Reading a nanobody interface with UMP kinase

The starting design is a nanobody that meets UMP kinase from Campylobacterota with all three of its CDR loops. Structures and outcomes here are model predictions, so experiments might tell a different story.

Target: MGSDLIIKATKVDGIYDKDPNKFKDAKKLDTLSYNDALIGDIEVMDDTAISLAKDNKLPIVVCNMFKKGNLLQVIKHQQGVFSMVK

Starting nanobody: QVQLVESGGGLVRTGGSLRLSCAASGSSFSISGAKWYRQAPGLQREWIATIRRTRPNKYASSVEGRFTGSRENEETVYLYLNNLEPEDTAVYYCEVYILATRRNYWGQGTQVTVSS

Computed backbone of the complex, before any changes:
């Protein structure tokens, strides 16, 4: 992975198999391929953004910006709570 | 194990309409993406529609304007077939993607027969 990556800051901990605000049994997915994200119609990013990231080999990190310290952990240390598309 | 069940096929006259459905059995998994295909006797299976969760649907030119896909809930996808012609006679299949399992699943198919 190069020095560049895309960060999508959200209200949820990452990418889920279904809406975690609507379904209590929604499961967080730690890693997805670009194709899984495209086929899965994930709500957090549109297809154009995912396809562009794929074409440029830029990993996408989806993380909760409302969890204290999480955004910094993700940006600075690639730690904390997030999902990754690569 | 997830299994898909298509339903709603049958015999209908030219110009008639049918509603096909595709549902996951024994589970409350969210269907992330769905595709409809059909296969007429002696021919290769043909893609006809892609039904998206949050994006516009896509259709093959052969059915565009006559067939409409929709989602009623997280577990069921429909295909509305309007203005049917005898050439639409085929077994109709759905293929769904379930993000929770990261797998595609096929149904057994439902027969549509259009009489003159």
């Amino acid at each position: 992975m190069g020095s560049d990556l895309i960060i999508k800051a959200t209200k949820v901990d990452g990418i889920y198999d279904k809406d975690p605000n609507k379904f209590k049994d929604a499961k967080k997915l730690d890693t997805l391929s670009y194709n899984d994200a495209l086929i899965g119609d994930i709500e957090v990013m549109d297809d154009t953004a995912i396809s562009l990231a794929k074409d440029n080999k830029l990993p996408i990190v989806v993380c909760n910006m409302f969890k204290k310290g999480n955004l910094l952990q993700v940006i600075k240390h690639q730690q904390g709570v997030f999902s990754m598309v690569k | 194990q997830v299994q898909l069940v298509e339903s709603g096929g049958g015999l209908v006259r030219t110009g008639g309409s049918l509603r096909l459905s595709c549902a996951a059995s024994g589970s409350s998994f969210s269907i992330s993406g769905a595709k409809w295909y059909r296969q007429a006797p002696g021919l290769q299976r043909e893609w006809i529609a892609t039904i998206r969760r949050t994006r516009p649907n896509k259709y093959a030119s052969s059915v565009e304007g006559r067939f409409t896909g929709s989602r009623e809930n997280e577990e069921t996808v429909y295909l509305y077939l309007n203005n049917l012609e005898p050439e639409d006679t085929a077994v109709y299949y759905c293929e769904v993607y379930i993000l929770a399992t990261r797998r595609n699943y096929w149904g057994q198919g439902t027969q549509v027969t259009v009489s003159s």

Numbering runs sequentially along each chain, with no antibody scheme. CDR1 lies against the target's K18 and G40, while CDR2 offers arginines to its acidic D41 and D47. CDR3 reaches from the helical D36, I39 and G40 to D17, L29 and T31. Mutations are always in the binder, and each variant is made from, and compared with, the running best.

1. Q: What does T54R/R55F/L99V do? T54 grazes the target's D41, and L99 rests on D17 and L29. R55 forms salt bridges with D41 and D47 and hydrogen bonds to the backbone of D41, I42 and M45. A: It is predicted to diminish binding sharply, and no reliable pose emerges. Phenylalanine cannot supply arginine's charge or hydrogen bonds, a plausible cause, though the other mutations may contribute.

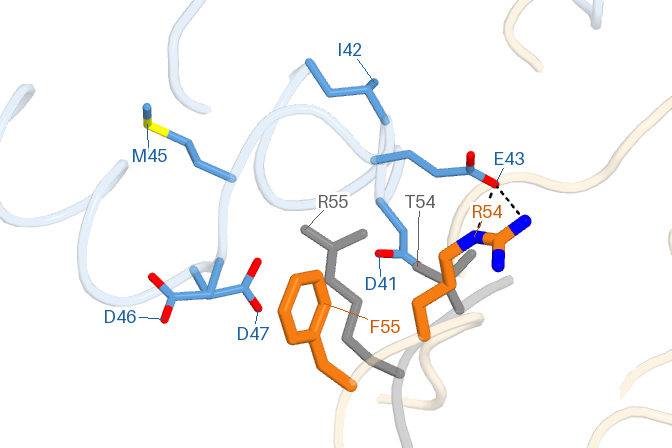
R55F and T54R near the target's D41 and D47, with old side chains gray, new ones orange and target residues blue. Throughout, dashed lines are the polar contacts of just the one model drawn; the text goes by what most predictions agree on, which may be fewer bonds.

2. Q: How does R52G/R53N/R55F fare? Like R55, R52 pairs with the target's D41 and D47, and it also bonds to the L38 backbone. R53 lies against D41, bonding through its own backbone. A: This variant is predicted to diminish binding greatly, leaving its placement uncertain. Stripping CDR2 of its positive charge probably leaves the aspartates without partners.

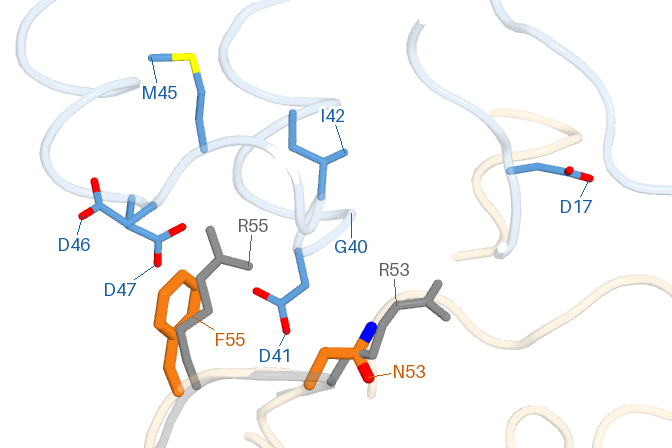
R55F and R53N, overlaid on the earlier design's pose, near the target's D17, D41 and D47.

3. Q: What about Y97T alone? Y97, in CDR3, hydrogen bonds to the target's D36 and covers I39 and G40. A: The mutation is predicted to diminish binding steeply, with no trustworthy pose. Threonine keeps a hydroxyl but is probably too short to cover this patch of helix, where glycine leaves room for a flat ring.

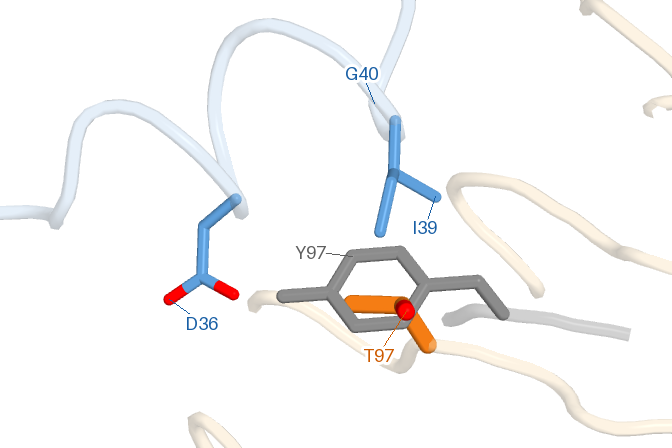
Y97T beside the target's D36, I39 and G40.

4. Q: What follows from S28T/R53P/Y97W? The backbone of S28 bonds to the target's K18 and that of R53 to D41, while Y97 sits on the helix. A: Together they are predicted to diminish binding severely, and the model cannot settle on a pose. Proline lacks a backbone NH and may distort CDR2, or tryptophan may be too bulky; the variant cannot separate these explanations.

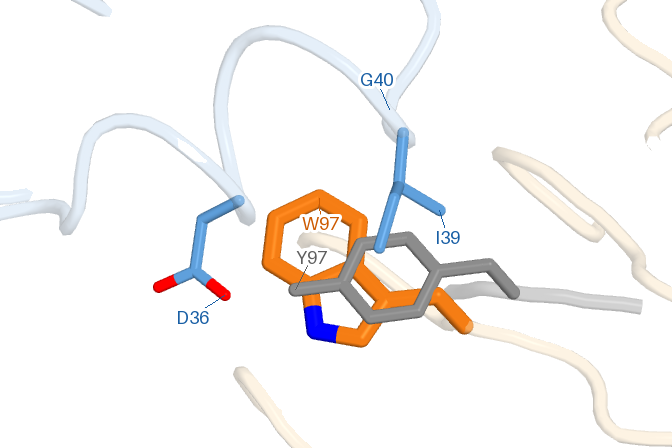
Y97W beside the target's D36, I39 and G40.

5. Q: What happens with R52H/Y97D/L99V? R52 pairs with the target's D41 and D47, Y97 bonds to D36, and L99 touches D17 and L29. A: Again the variant is predicted to diminish binding heavily, with no dependable pose. Histidine is shorter than arginine and mostly neutral, and an aspartate at 97 could repel D36.

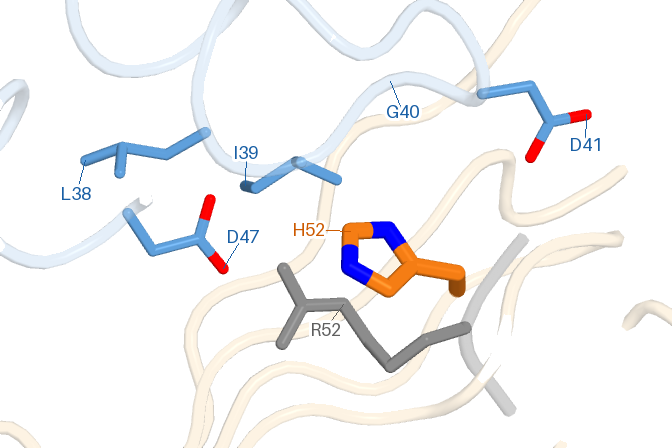
R52H near the target's L38, D41 and D47.

6. Q: And R53K/Y97F? R53 leans on the target's D41, and Y97 offers a hydroxyl to D36 and a ring to I39 and G40. A: This pair is predicted to boost binding and becomes the running best. K53 keeps the D41 contacts, and F97 lies against D36, I39 and G40, though the binder's S30 slips off K18. The ring seems to matter more than its hydroxyl, but either mutation could account for the gain.

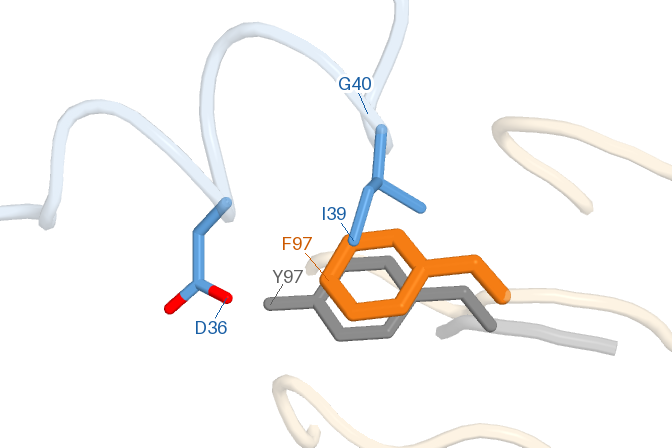
Y97F beside the target's D36, I39 and G40.

7. Q: Where does R55G/F97Y lead? R55 ties CDR2 to the target's D41, I42, M45 and D47, and F97 covers the helix. A: The variant is predicted to diminish binding. Y97 regains its bond to D36, but G55 makes no lasting contact, and the framework's E74 comes near the target's like-charged D19. Losing the arginine's network is the likeliest cost.

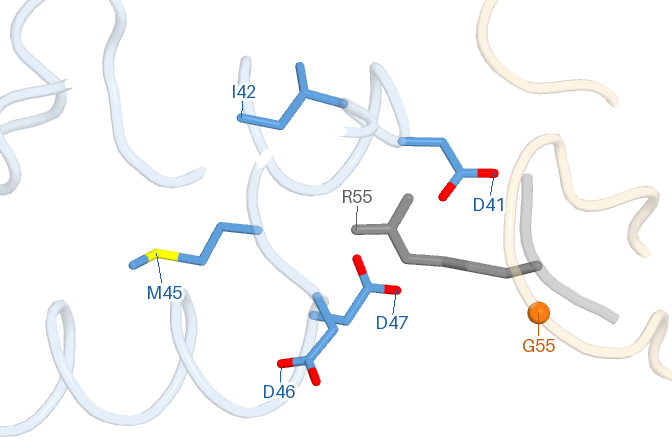
R55G near the target's D41, I42, M45 and D47.

8. Q: What is the effect of S32N/R52N/F97V? S32 touches the target's G40, R52 pairs with D41 and D47, and F97 spans D36, I39 and G40. A: It is predicted to diminish binding. N32 adds a bond to the D17 backbone, but N52 has no salt bridges and V97 reaches only I39. Lost charge and coverage apparently outweigh the new bond.

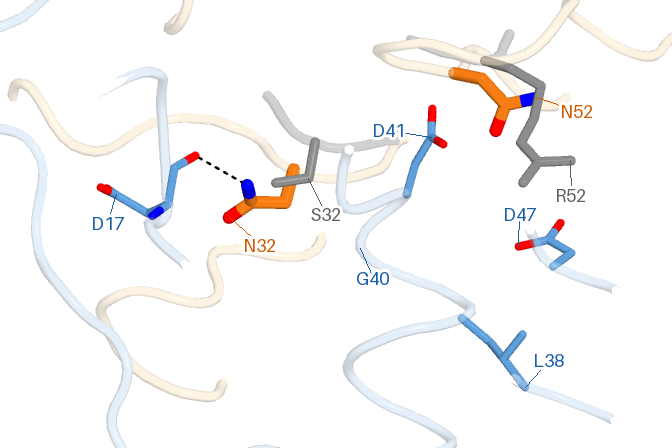
S32N and R52N near the target's D17, G40, D41 and D47.

9. Q: How about S28Y/S30R/N104F? S28 hydrogen bonds to the target's K18 and D25, S30 only brushes K18, and N104 has no steady partner. A: Binding is predicted to stay about the same, so the running best stands. Y28 meets F23, R30 meets D17 and K18, and F104 meets I39. The S28 bonds vanish, however, as do those from R55 to the D41 and I42 backbone, so gains and losses may cancel.

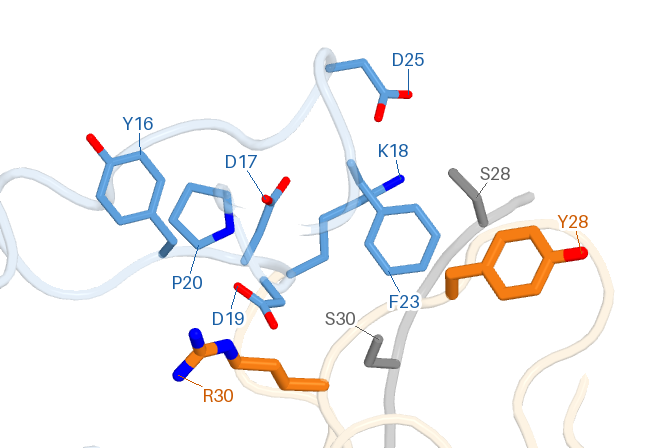
S30R and S28Y near the target's D17, K18, F23 and D25.

10. Q: What does A100R do by itself? A100, in CDR3, rests against the target's D17. A: It is predicted to boost binding and joins R53K/Y97F in the running best. R100 forms a salt bridge with D17, bonds to the D25 backbone and lies along K27, while the binder's S30 returns to K18. Reaching this acidic loop with a long, positive side chain seems worth the nearness of the target's positive K18.

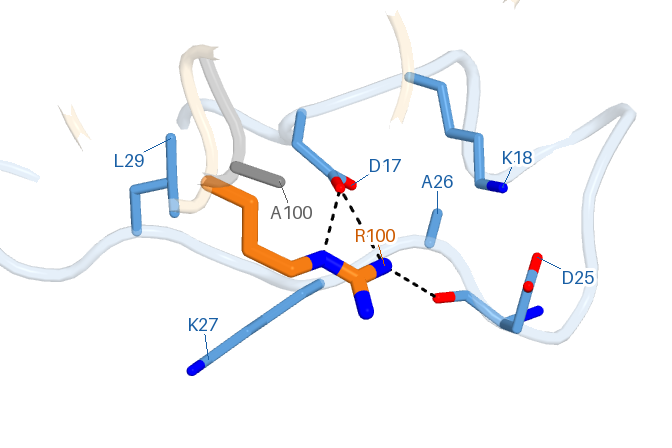
A100R among the target's D17, K18, D25 and K27.

11. Q: How does K53Y/F97Y compare? K53 lies against the target's D41 and bonds to it through its backbone, and F97 covers the helix. A: The pair is predicted to diminish binding. Y53 keeps the backbone bond but no longer rests on D41. Y97 bonds to D36, and the binder's R102 gains a salt bridge there, evidently without compensating. Less positive charge near D41 may be responsible, although the tyrosine at 97 could also count.

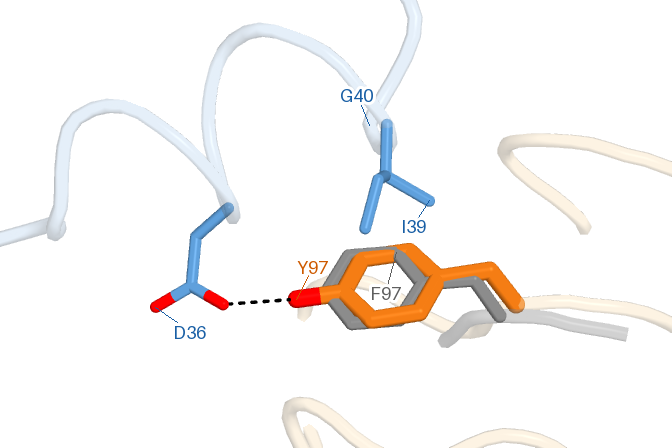
F97Y beside the target's D36, I39 and G40.

12. Q: What comes of R55N/R102D? R55 engages the target's D41 and D47, and R102 bonds to the backbone of T31, in a strand. A: These mutations are predicted to diminish binding drastically, and no credible pose remains. Trading arginines for a neutral and a negative residue probably suits this aspartate-rich surface poorly.

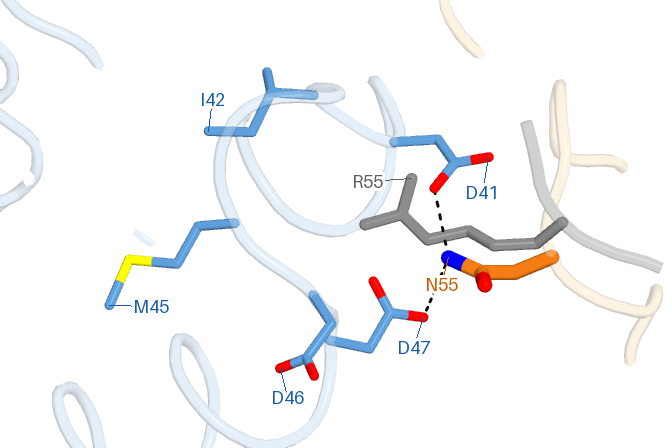
R55N near the target's D41, I42, M45 and D47.

13. Q: What about R52N/F97Q/L99V? R52 pairs with the target's D41 and D47, F97 covers the helix, and L99 touches D17, L29 and L32. A: This set is predicted to diminish binding strongly, leaving the pose unresolved. Variant 8 kept a pose with N52, which suggests that a polar residue at 97 or a shorter one at 99 adds to the damage.

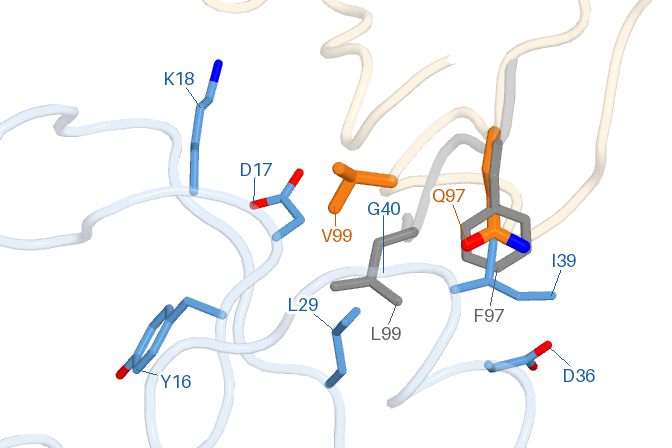
L99V and F97Q, overlaid on the earlier design's pose, near the target's D17, L29, D36 and I39.

14. Q: What happens with K53R/R102A? K53 contacts the target's D41, and R102 bonds to the T31 backbone. A: The variant is predicted to diminish binding. R53 retains the D41 contacts and adds a bond to the D17 backbone, whereas A102 merely skims D36. Losing the T31 bond is a reasonable explanation, though it is not tested alone.

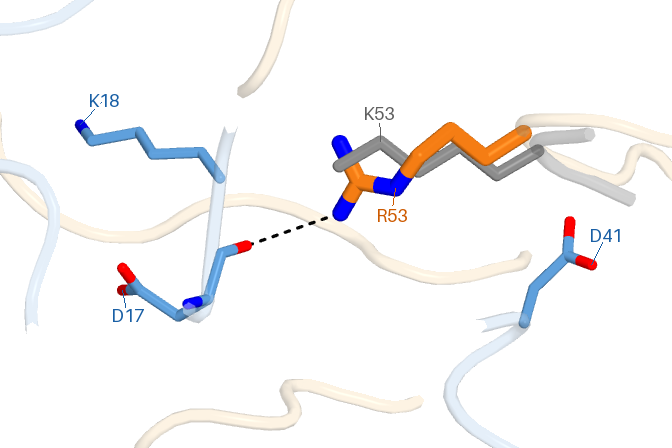
K53R near the target's D17, K18 and D41.

15. Q: How does S30M/S32G/R100Y do? S30 touches the target's K18 and S32 touches G40, while R100 pairs with D17 and bonds to the D25 backbone. A: It is predicted to diminish binding by a wide margin. M30 reaches F23 as well as K18, but G32 hardly meets the target, and Y100 lies on D17 and K27 without the salt bridge or hydrogen bond. CDR2 also sheds contacts, so the loss probably has several sources.

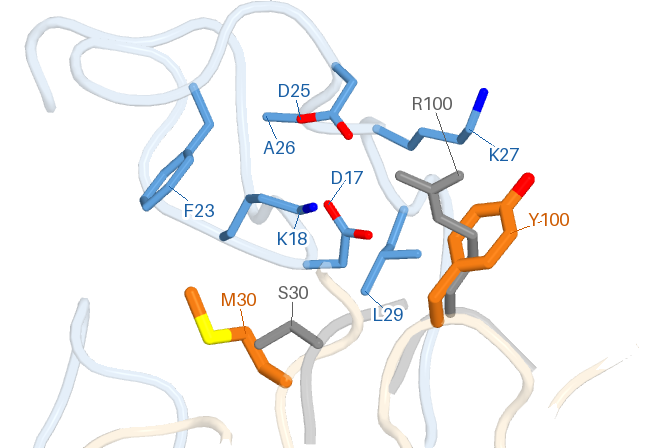
R100Y and S30M near the target's D17, K18, F23 and K27.

16. Q: What does G33N/T54I/R102Q bring? G33 grazes the target's I39, T54 bonds to the D41 backbone and touches E43, and R102 bonds to the T31 backbone. A: The combination is predicted to boost binding and is kept. N33 rests on I39 and bonds to its backbone, I54 lies against D41 and E43, and Q102 retains the T31 bond while meeting L32. R55 loses its salt bridge to D47, but a closer fit at these sites seems to outweigh that. No single mutation can be credited.

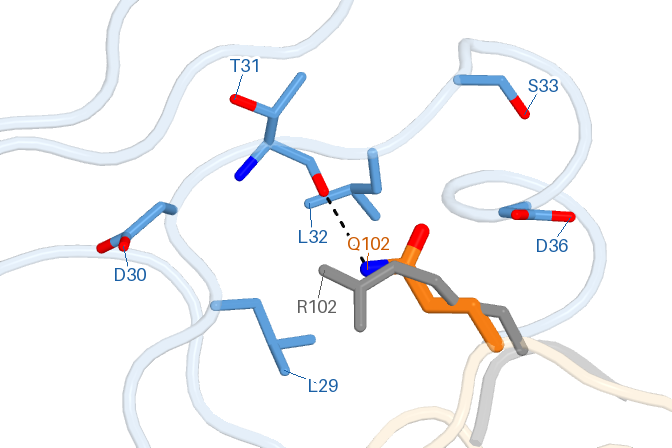
R102Q beside the target's T31, L32 and D36.

The best design overall carries G33N/R53K/T54I/Y97F/A100R/R102Q. It is predicted to bind far better than the start, with moderate confidence in the modelled interface.

Final nanobody: QVQLVESGGGLVRTGGSLRLSCAASGSSFSISNAKWYRQAPGLQREWIATIRKIRPNKYASSVEGRFTGSRENEETVYLYLNNLEPEDTAVYYCEVFILRTQRNYWGQGTQVTVSS

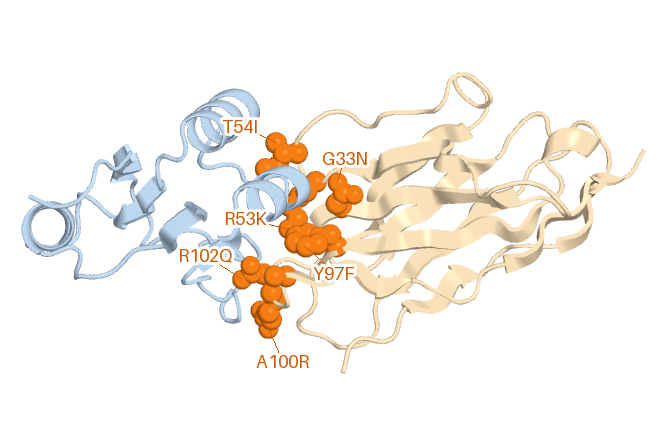
The whole final complex, with the target pale blue, the binder pale orange and side chains that differ from the start as orange spheres.

What does this target want? The predictions favor positive side chains facing its aspartates: the binder's R52 and R55 toward D47 and D41, with K53 alongside, and R100 toward D17. They favor a flat ring at 97, phenylalanine in the best design, over the helix at I39 and G40, and leucine at 99 against L29. Side chains that reach the target's backbone also fit, as N33 does at I39 and Q102 at T31, with I54 resting on D41 and E43.

The predictions argue against small or polar replacements for the ring at 97, and against removing the arginines at 52, 55 or 100. Alanine or aspartate at 102 also looks unfavorable. Only Y97T and A100R are tested singly, so the other preferences are inferred from combinations.